# Designing a minibinder against a DUF5348 protein

The target is a DUF5348 domain-containing protein from Sphingomonadales.

Target sequence: MARVEIFRGKDDLEPFLTSEFGFLPRIGEYLAIEADGYFHHYNVVEIWHRRDEGGGDFIPCIRVELDD

Starting binder: HSKPISKKELREVVKEFFEVAREVVKDPEKLSNIAVIRRDEEGGGYWFFHYLNGRELPVFLTVDEEFLIVDEGDRSPLRKKLVEAYERVLAQ

A model of the two together, with the target as the first chain:
Amino acid sequence: MARVEIFRGKDDLEPFLTSEFGFLPRIGEYLAIEADGYFHHYNVVEIWHRRDEGGGDFIPCIRVELDD
Amino acid sequence: HSKPISKKELREVVKEFFEVAREVVKDPEKLSNIAVIRRDEEGGGYWFFHYLNGRELPVFLTVDEEFLIVDEGDRSPLRKKLVEAYERVLAQ
């Protein structure tokens, strides 16, 4: 399992969600998220890895866009 | 030969997928509220990667002419396919 940081805004400093996946979601795949009986469908549009300050391991990150 | 379903159809499938998952799993409170959806590159259907208490459940939904004839308001054929697909994964 990989702990992945999920961002919505292009320049957001913090993820809106962190989740564990068996693999890093890929560009062109969708995330379906259920919240309070509603389903939000996101397109994966960017993937990167960031290094923690202090030279730690790389953290997998994705940016998503709401798919209307 | 299967074709990609529309975005509207996929949203209906996703809704039914989560409902089916809650009905067939013994501990539905341990199901993730997130699934990753991947269109099969060979065009046979869709992978739904769902998570049960940290266990990955790779559910494959075949898209064929039976699926493409799903009536608005009647989800019985889609539901049957999803139950079969989900139970197949749980049996492993």

All structures here, and all verdicts on whether binding strengthens, weakens or holds, are computed rather than measured.

## Helix 1 beside the target's F39 and H41

The first mutant carries K15E, in the binder's helix 1, and ranks better than the starting design. The lysine rests against target F39. Glutamate keeps that contact and adds a hydrogen bond to target H41, while binder R11, a helical turn away, gains a salt bridge with target D67. These new polar links probably explain the gain, and this mutant becomes the running best.

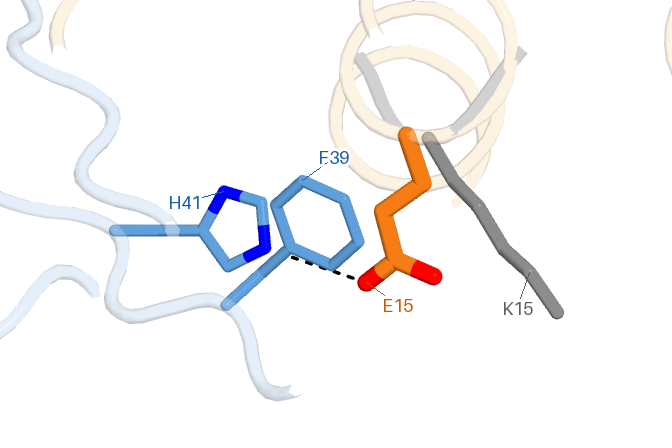
K15E beside target F39 and H41, with the old side chain in gray, the new one in orange and target residues in blue. Only one of the repeated predictions is pictured each time, with dashes for its possible hydrogen bonds; some don't hold up in repeat predictions, and the text doesn't count them.

With E15N at the same position, predicted affinity falls. Asparagine still touches target F39, but the bond to target H41 disappears, as does binder R11's salt bridge. A shorter, neutral side chain seems a poor substitute for glutamate, so E15 stays.

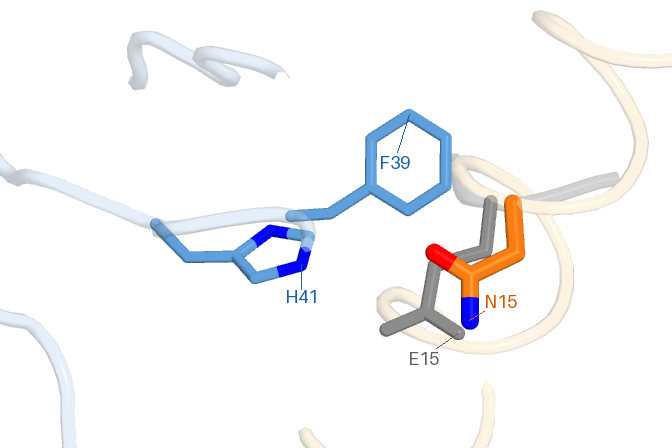
E15N with target F39 and H41.

## Strands 2 and 3 at the target's G22 and F23

E56V, in strand 3, ranks far worse than the running best. The glutamate lies against target F23 and hydrogen-bonds to the backbone of target G22. Valine's side chain cannot form such a bond, but the mutant cannot be placed reliably on the target, so the cause remains uncertain.

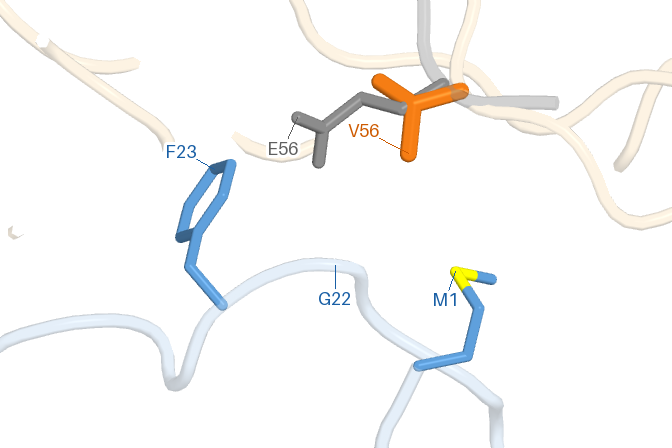
E56V with target M1, G22 and F23.

Combining Y51M in strand 2, E56Q in strand 3 and D71E in helix 2 gives a predicted gain. Methionine keeps the tyrosine's packing against target M1 and F21 but gives up its hydrogen bond to the target G22 backbone. Glutamine preserves the contacts with target G22 and F23, and its amide, a hydrogen-bond donor, may suit that backbone better. Binder position 71 has no lasting contact either way. No single mutation can be credited, and all three are carried forward.

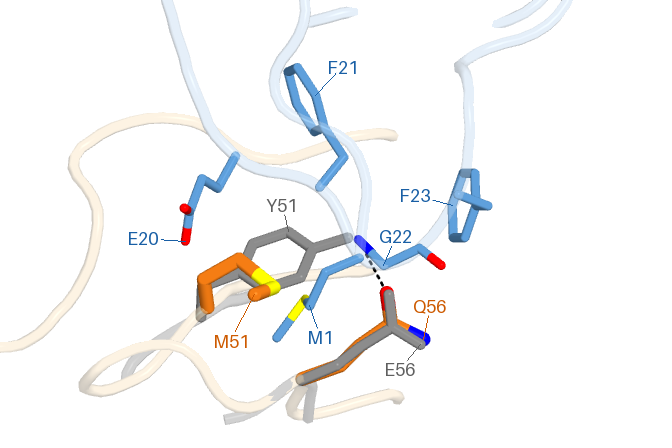
Y51M and E56Q with target M1, E20, F21, G22 and F23.

## The start of helix 1 and the target's D67

K7H, early in helix 1, is expected to be a weaker binder. Histidine packs against target Y30 and D67 and hydrogen-bonds to the latter, but the lysine's salt bridge to that aspartate is gone. Histidine is mostly uncharged, which suggests that positive charge matters more here than extra packing.

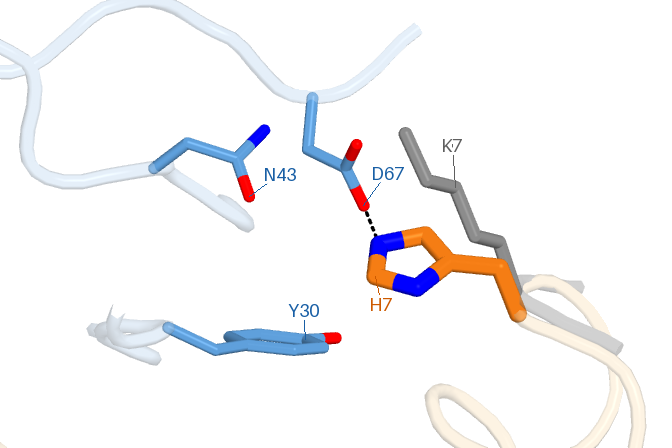
K7H with target Y30, N43 and D67.

The next mutant joins K7L and R11H in helix 1 with G54Q in a loop, and predicted affinity falls steeply. Leucine only grazes target D67, while histidine keeps just the arginine's contact with target H41, so neither forms a salt bridge. Binder E15 also loses its hydrogen bond, and the new glutamine finds no steady partner. Abandoning the target's aspartate is a likely cause, though the mutations are not separated.

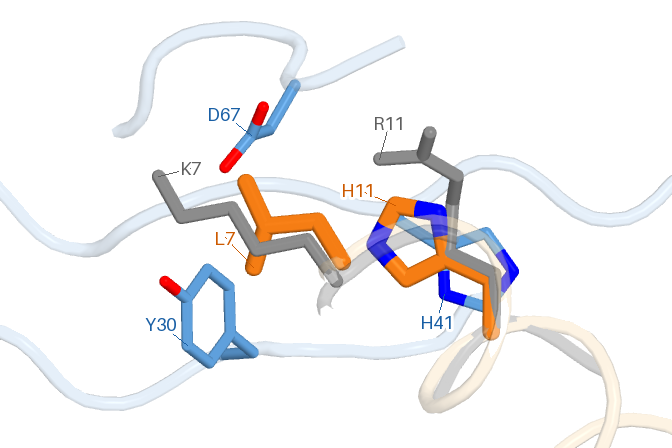
R11H and K7L with target Y30, H41 and D67.

## In and around the binder's sheet

R39E in strand 1, G43R in a loop and H50I in strand 2 are together superior by the score. None of these positions holds a steady contact with the target, before or after. Elsewhere, binder R22 gains packing against target E34 as binder F18 loses it, and binder V36 picks up target L31. These small shifts do not clearly explain the result. All three mutations join the running best.

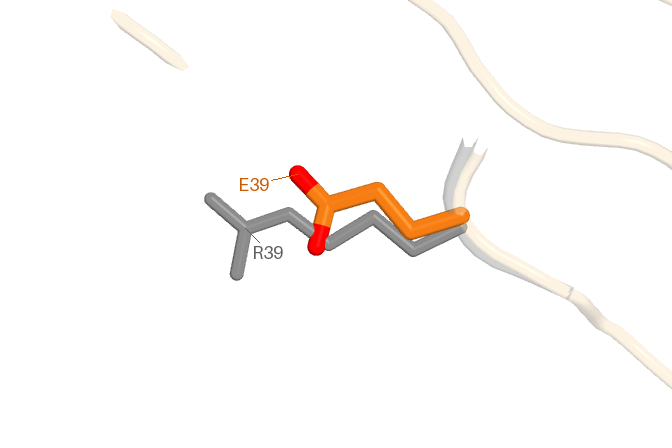
R39E, with no target residue near enough to be drawn.

A mutant with E12R in helix 1, F49Y in strand 2 and Q56E in strand 3 ranks worse. Binder position 12 stays off the target, and tyrosine meets target F23 as phenylalanine does. The clearest difference is that the restored glutamate lacks glutamine's hydrogen bond to the target G22 backbone, which may contribute to the loss.

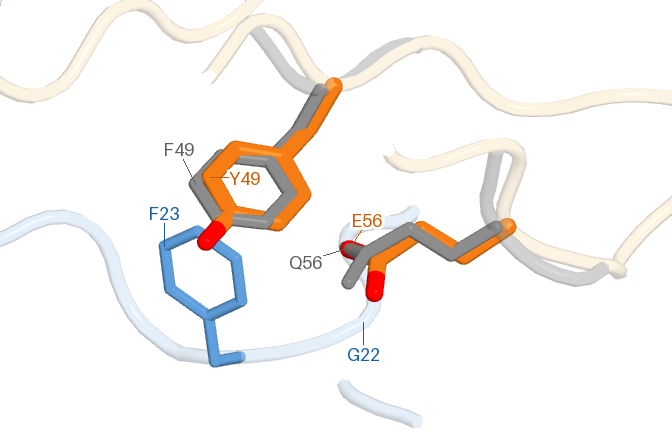
Q56E and F49Y with target G22 and F23.

R38W, in strand 1, brings a predicted loss. The arginine touches target F23 and forms a salt bridge with target E29, although it sits near the like charge of target R26. Tryptophan retains only packing against that glutamate. Relieving the repulsion apparently does not repay the lost interactions.

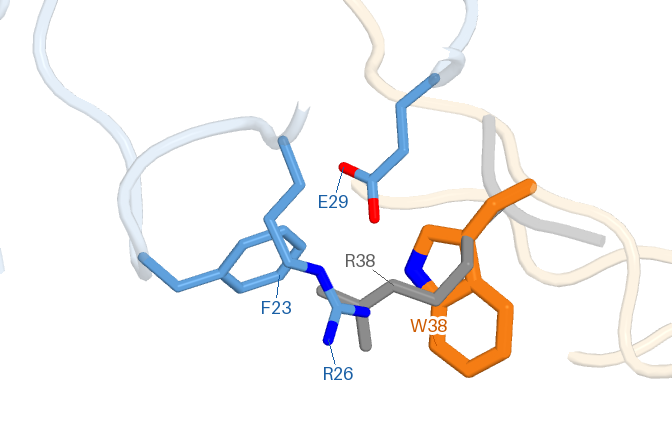
R38W with target F23, R26 and E29.

## Across the helix, loops and strands

Two reversions, E15K and M51Y, together with E66Q in helix 2, rank far worse. Lysine loses the hydrogen bond to target H41, tyrosine regains its bond to the target G22 backbone, and binder position 66 remains without a stable contact. The single mutations at position 15 suggest that losing the glutamate accounts for part of the drop.

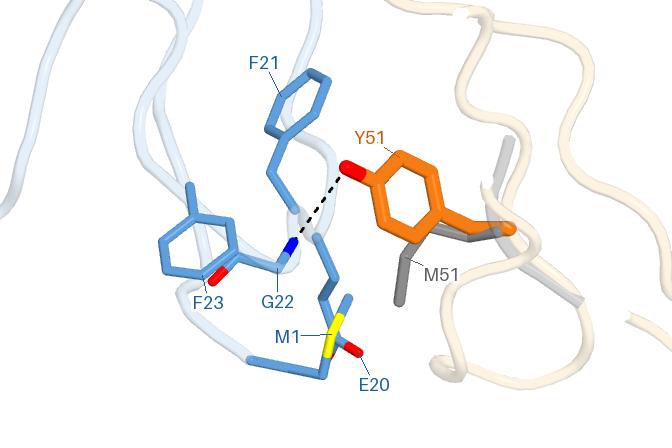
M51Y with target M1, E20, F21, G22 and F23.

F18L and R22L in helix 1, combined with R38E in strand 1, produce a large predicted loss. Binder L18 keeps target F39 but no longer reaches target A32, and binder L22 forfeits the salt bridge to target E34. The new glutamate pairs with target R26, yet now faces the like charge of target E29. Reversing this charge therefore trades one repulsion for another, while the helix loses contacts.

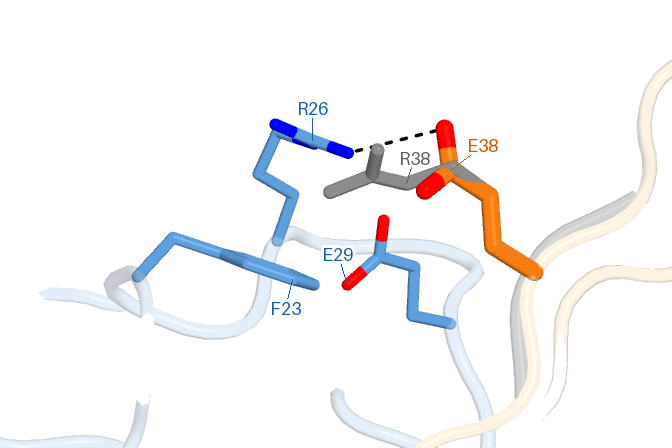
R38E with target F23, R26 and E29.

When E15N and F18Y in helix 1 accompany N33F, in the loop before strand 1, the mutant is far inferior by the score. Binder N15 loses the bond to target H41, and binder Y18 shifts from target A32 and F39 to target E34. Binder F33 touches target F39 and keeps the main-chain pairing with target E34, but lacks asparagine's additional bond to that backbone. Binder R22's salt bridge also goes, so the damage may be widely shared.

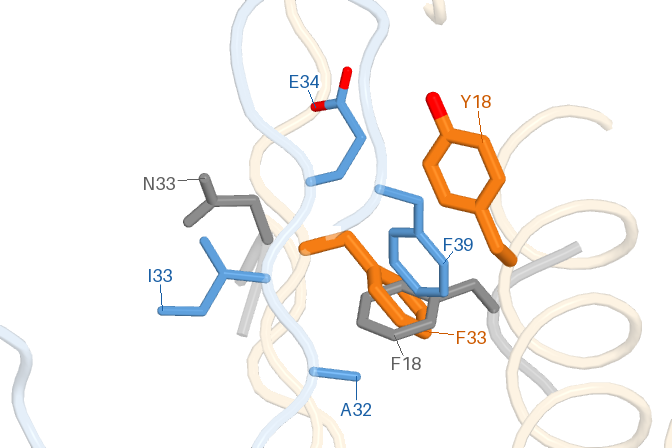
N33F and F18Y with target A32, I33, E34 and F39.

For R22N in helix 1, R38N in strand 1 and G54I in a loop, predicted affinity falls. Binder N22 lets go of target E34, and binder N38 offers target E29 a hydrogen bond in place of a salt bridge. Isoleucine adds packing against target M1, seemingly too little to offset the missing charge pairs.

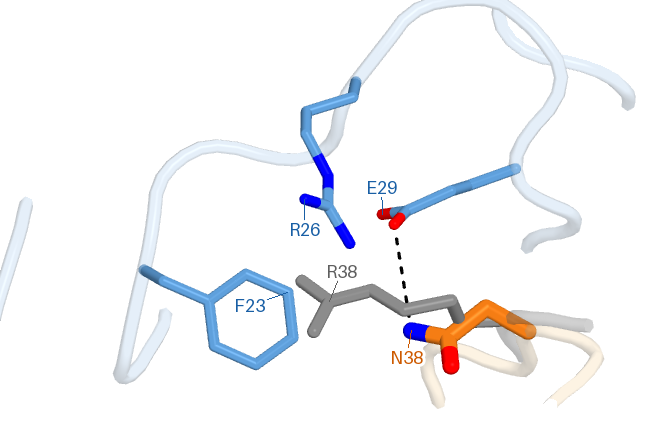
R38N with target F23, R26 and E29.

The loop mutation N33Y, with I37V and F49M in strands 1 and 2, ranks far worse. Valine preserves the backbone bond and packing with target Y30, and methionine still meets target F23. Tyrosine touches target E34 but loses the hydrogen bonds to its backbone. That makes N33Y the leading suspect, though it is not tested alone.

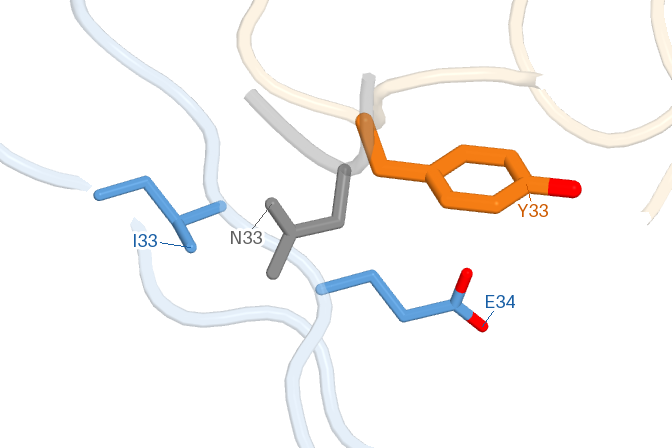
N33Y with target I33 and E34.

R22K in helix 1, S32Q in a loop and Q56I in strand 3 are expected to make a much weaker binder. Despite its charge, lysine does not hold target E34. Isoleucine lies against target G22 and F23 without a hydrogen bond, and binder R11 loses its salt bridge. New contacts, including a bond from binder Q32 to target S19, apparently cannot compensate.

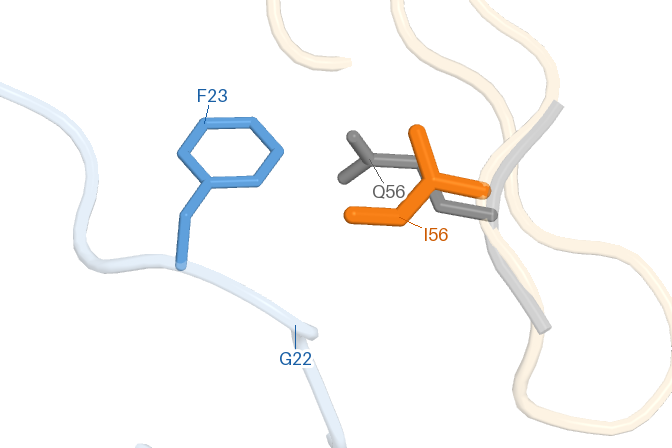
Q56I with target G22 and F23.

Pairing F18Y with the reversions M51Y and Q56E gives a predicted loss. Binder Y18 retains target F39 but loses target A32, while binder Y51 covers target M1 and F21 as methionine does. Glutamate again misses the bond to the target G22 backbone, which fits a preference for glutamine without proving it.

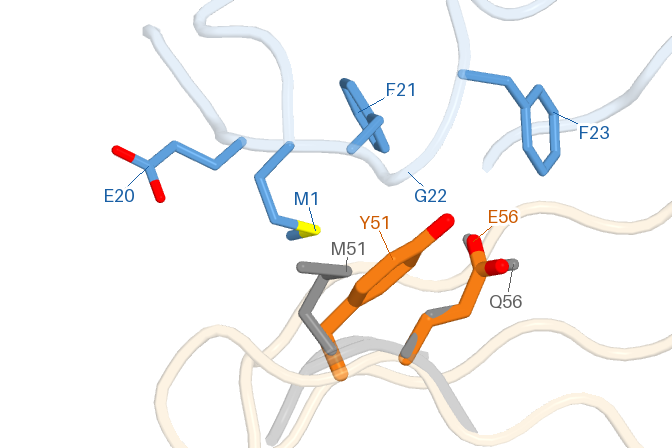
M51Y and Q56E with target M1, E20, F21, G22 and F23.

## The paired strand and its neighbors

I34A, in strand 1, ranks about the same as the running best. Isoleucine nestles among target L17, F21 and I33, whereas alanine reaches only the phenylalanine. The contacts do not explain why so much packing is dispensable. With no gain, the running best keeps I34.

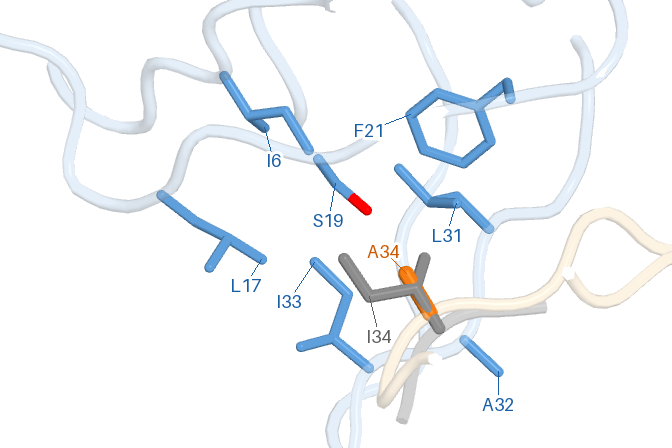
I34A with target I6, L17, S19, F21, L31, A32 and I33.

With R22K in helix 1, N33F in the loop and F49T in strand 2, predicted affinity falls sharply. This time lysine keeps the salt bridge to target E34, though not the packing. Phenylalanine gains target L17 and I33 but lacks asparagine's side-chain bond to the target E34 backbone. Threonine still touches target F23, while binder Q56 loses its bond to target G22. Added hydrophobic contact seems not to replace these hydrogen bonds.

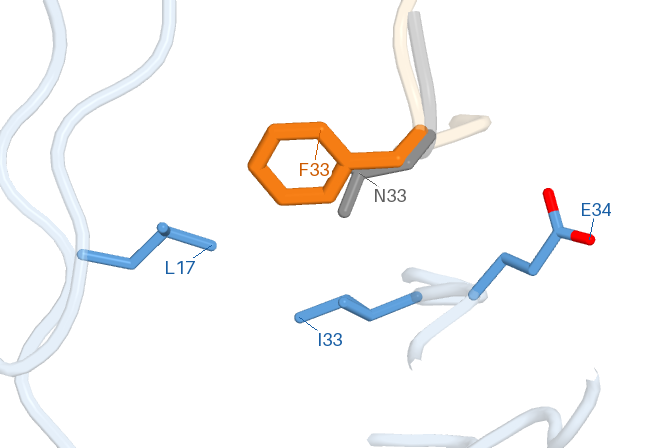
N33F with target L17, I33 and E34.

R11P, in helix 1, is inferior by the score. Proline stays against target H41 but loses the arginine's salt bridge and backbone hydrogen bond with target D67. That probably explains the result, and proline's tendency to disrupt helices may add to it.

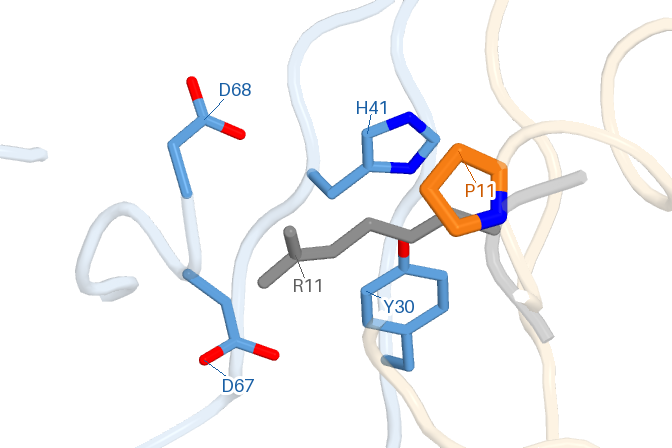
R11P with target Y30, H41, D67 and D68.

## The whole interface

The best design overall carries K15E, R39E, G43R, H50I, Y51M, E56Q and D71E. It ranks far better than the start, and its interface is predicted with confidence.

Final binder: HSKPISKKELREVVEEFFEVAREVVKDPEKLSNIAVIREDEERGGYWFFIMLNGRQLPVFLTVDEEFLIVEEGDRSPLRKKLVEAYERVLAQ

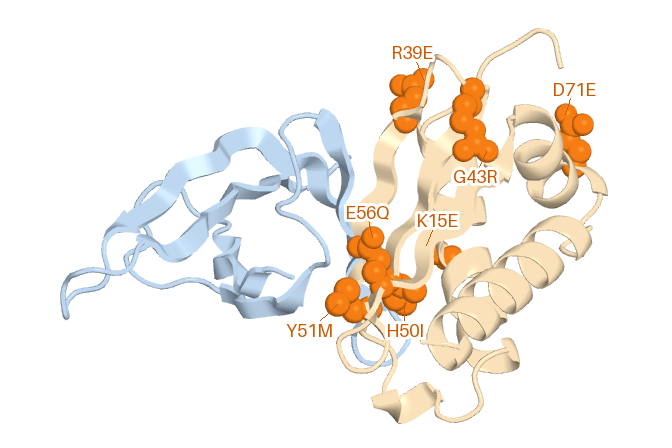
The final complex, with the target in pale blue, the binder in pale orange and side chains that differ from the start as orange spheres.

The predictions favor a binder that pairs with the target's strand, using the backbones of N33, A35 and I37 against target E34, A32 and Y30. Hydrophobic side chains surround this pairing: binder F18 meets target A32 and F39, while binder V36, F49 and M51 cover the patch around target F21 and F23. Binder position 34 tolerates alanine.

Single mutations support glutamate at binder position 15 for target H41, lysine at 7 and arginine at 11 for target D67, and arginine at 38 for target E29. Combined mutations suggest, less firmly, arginine at 22 and asparagine at 33 for target E34, and glutamine at 56 for the target G22 backbone.

The predictions disfavor removing those charges, placing valine or isoleucine at binder position 56, or putting an aromatic ring at 33, although only the valine among those hydrophobic replacements is tested alone. Where a binder side chain makes one of these polar links, they favor keeping it over exchanging it for more packing.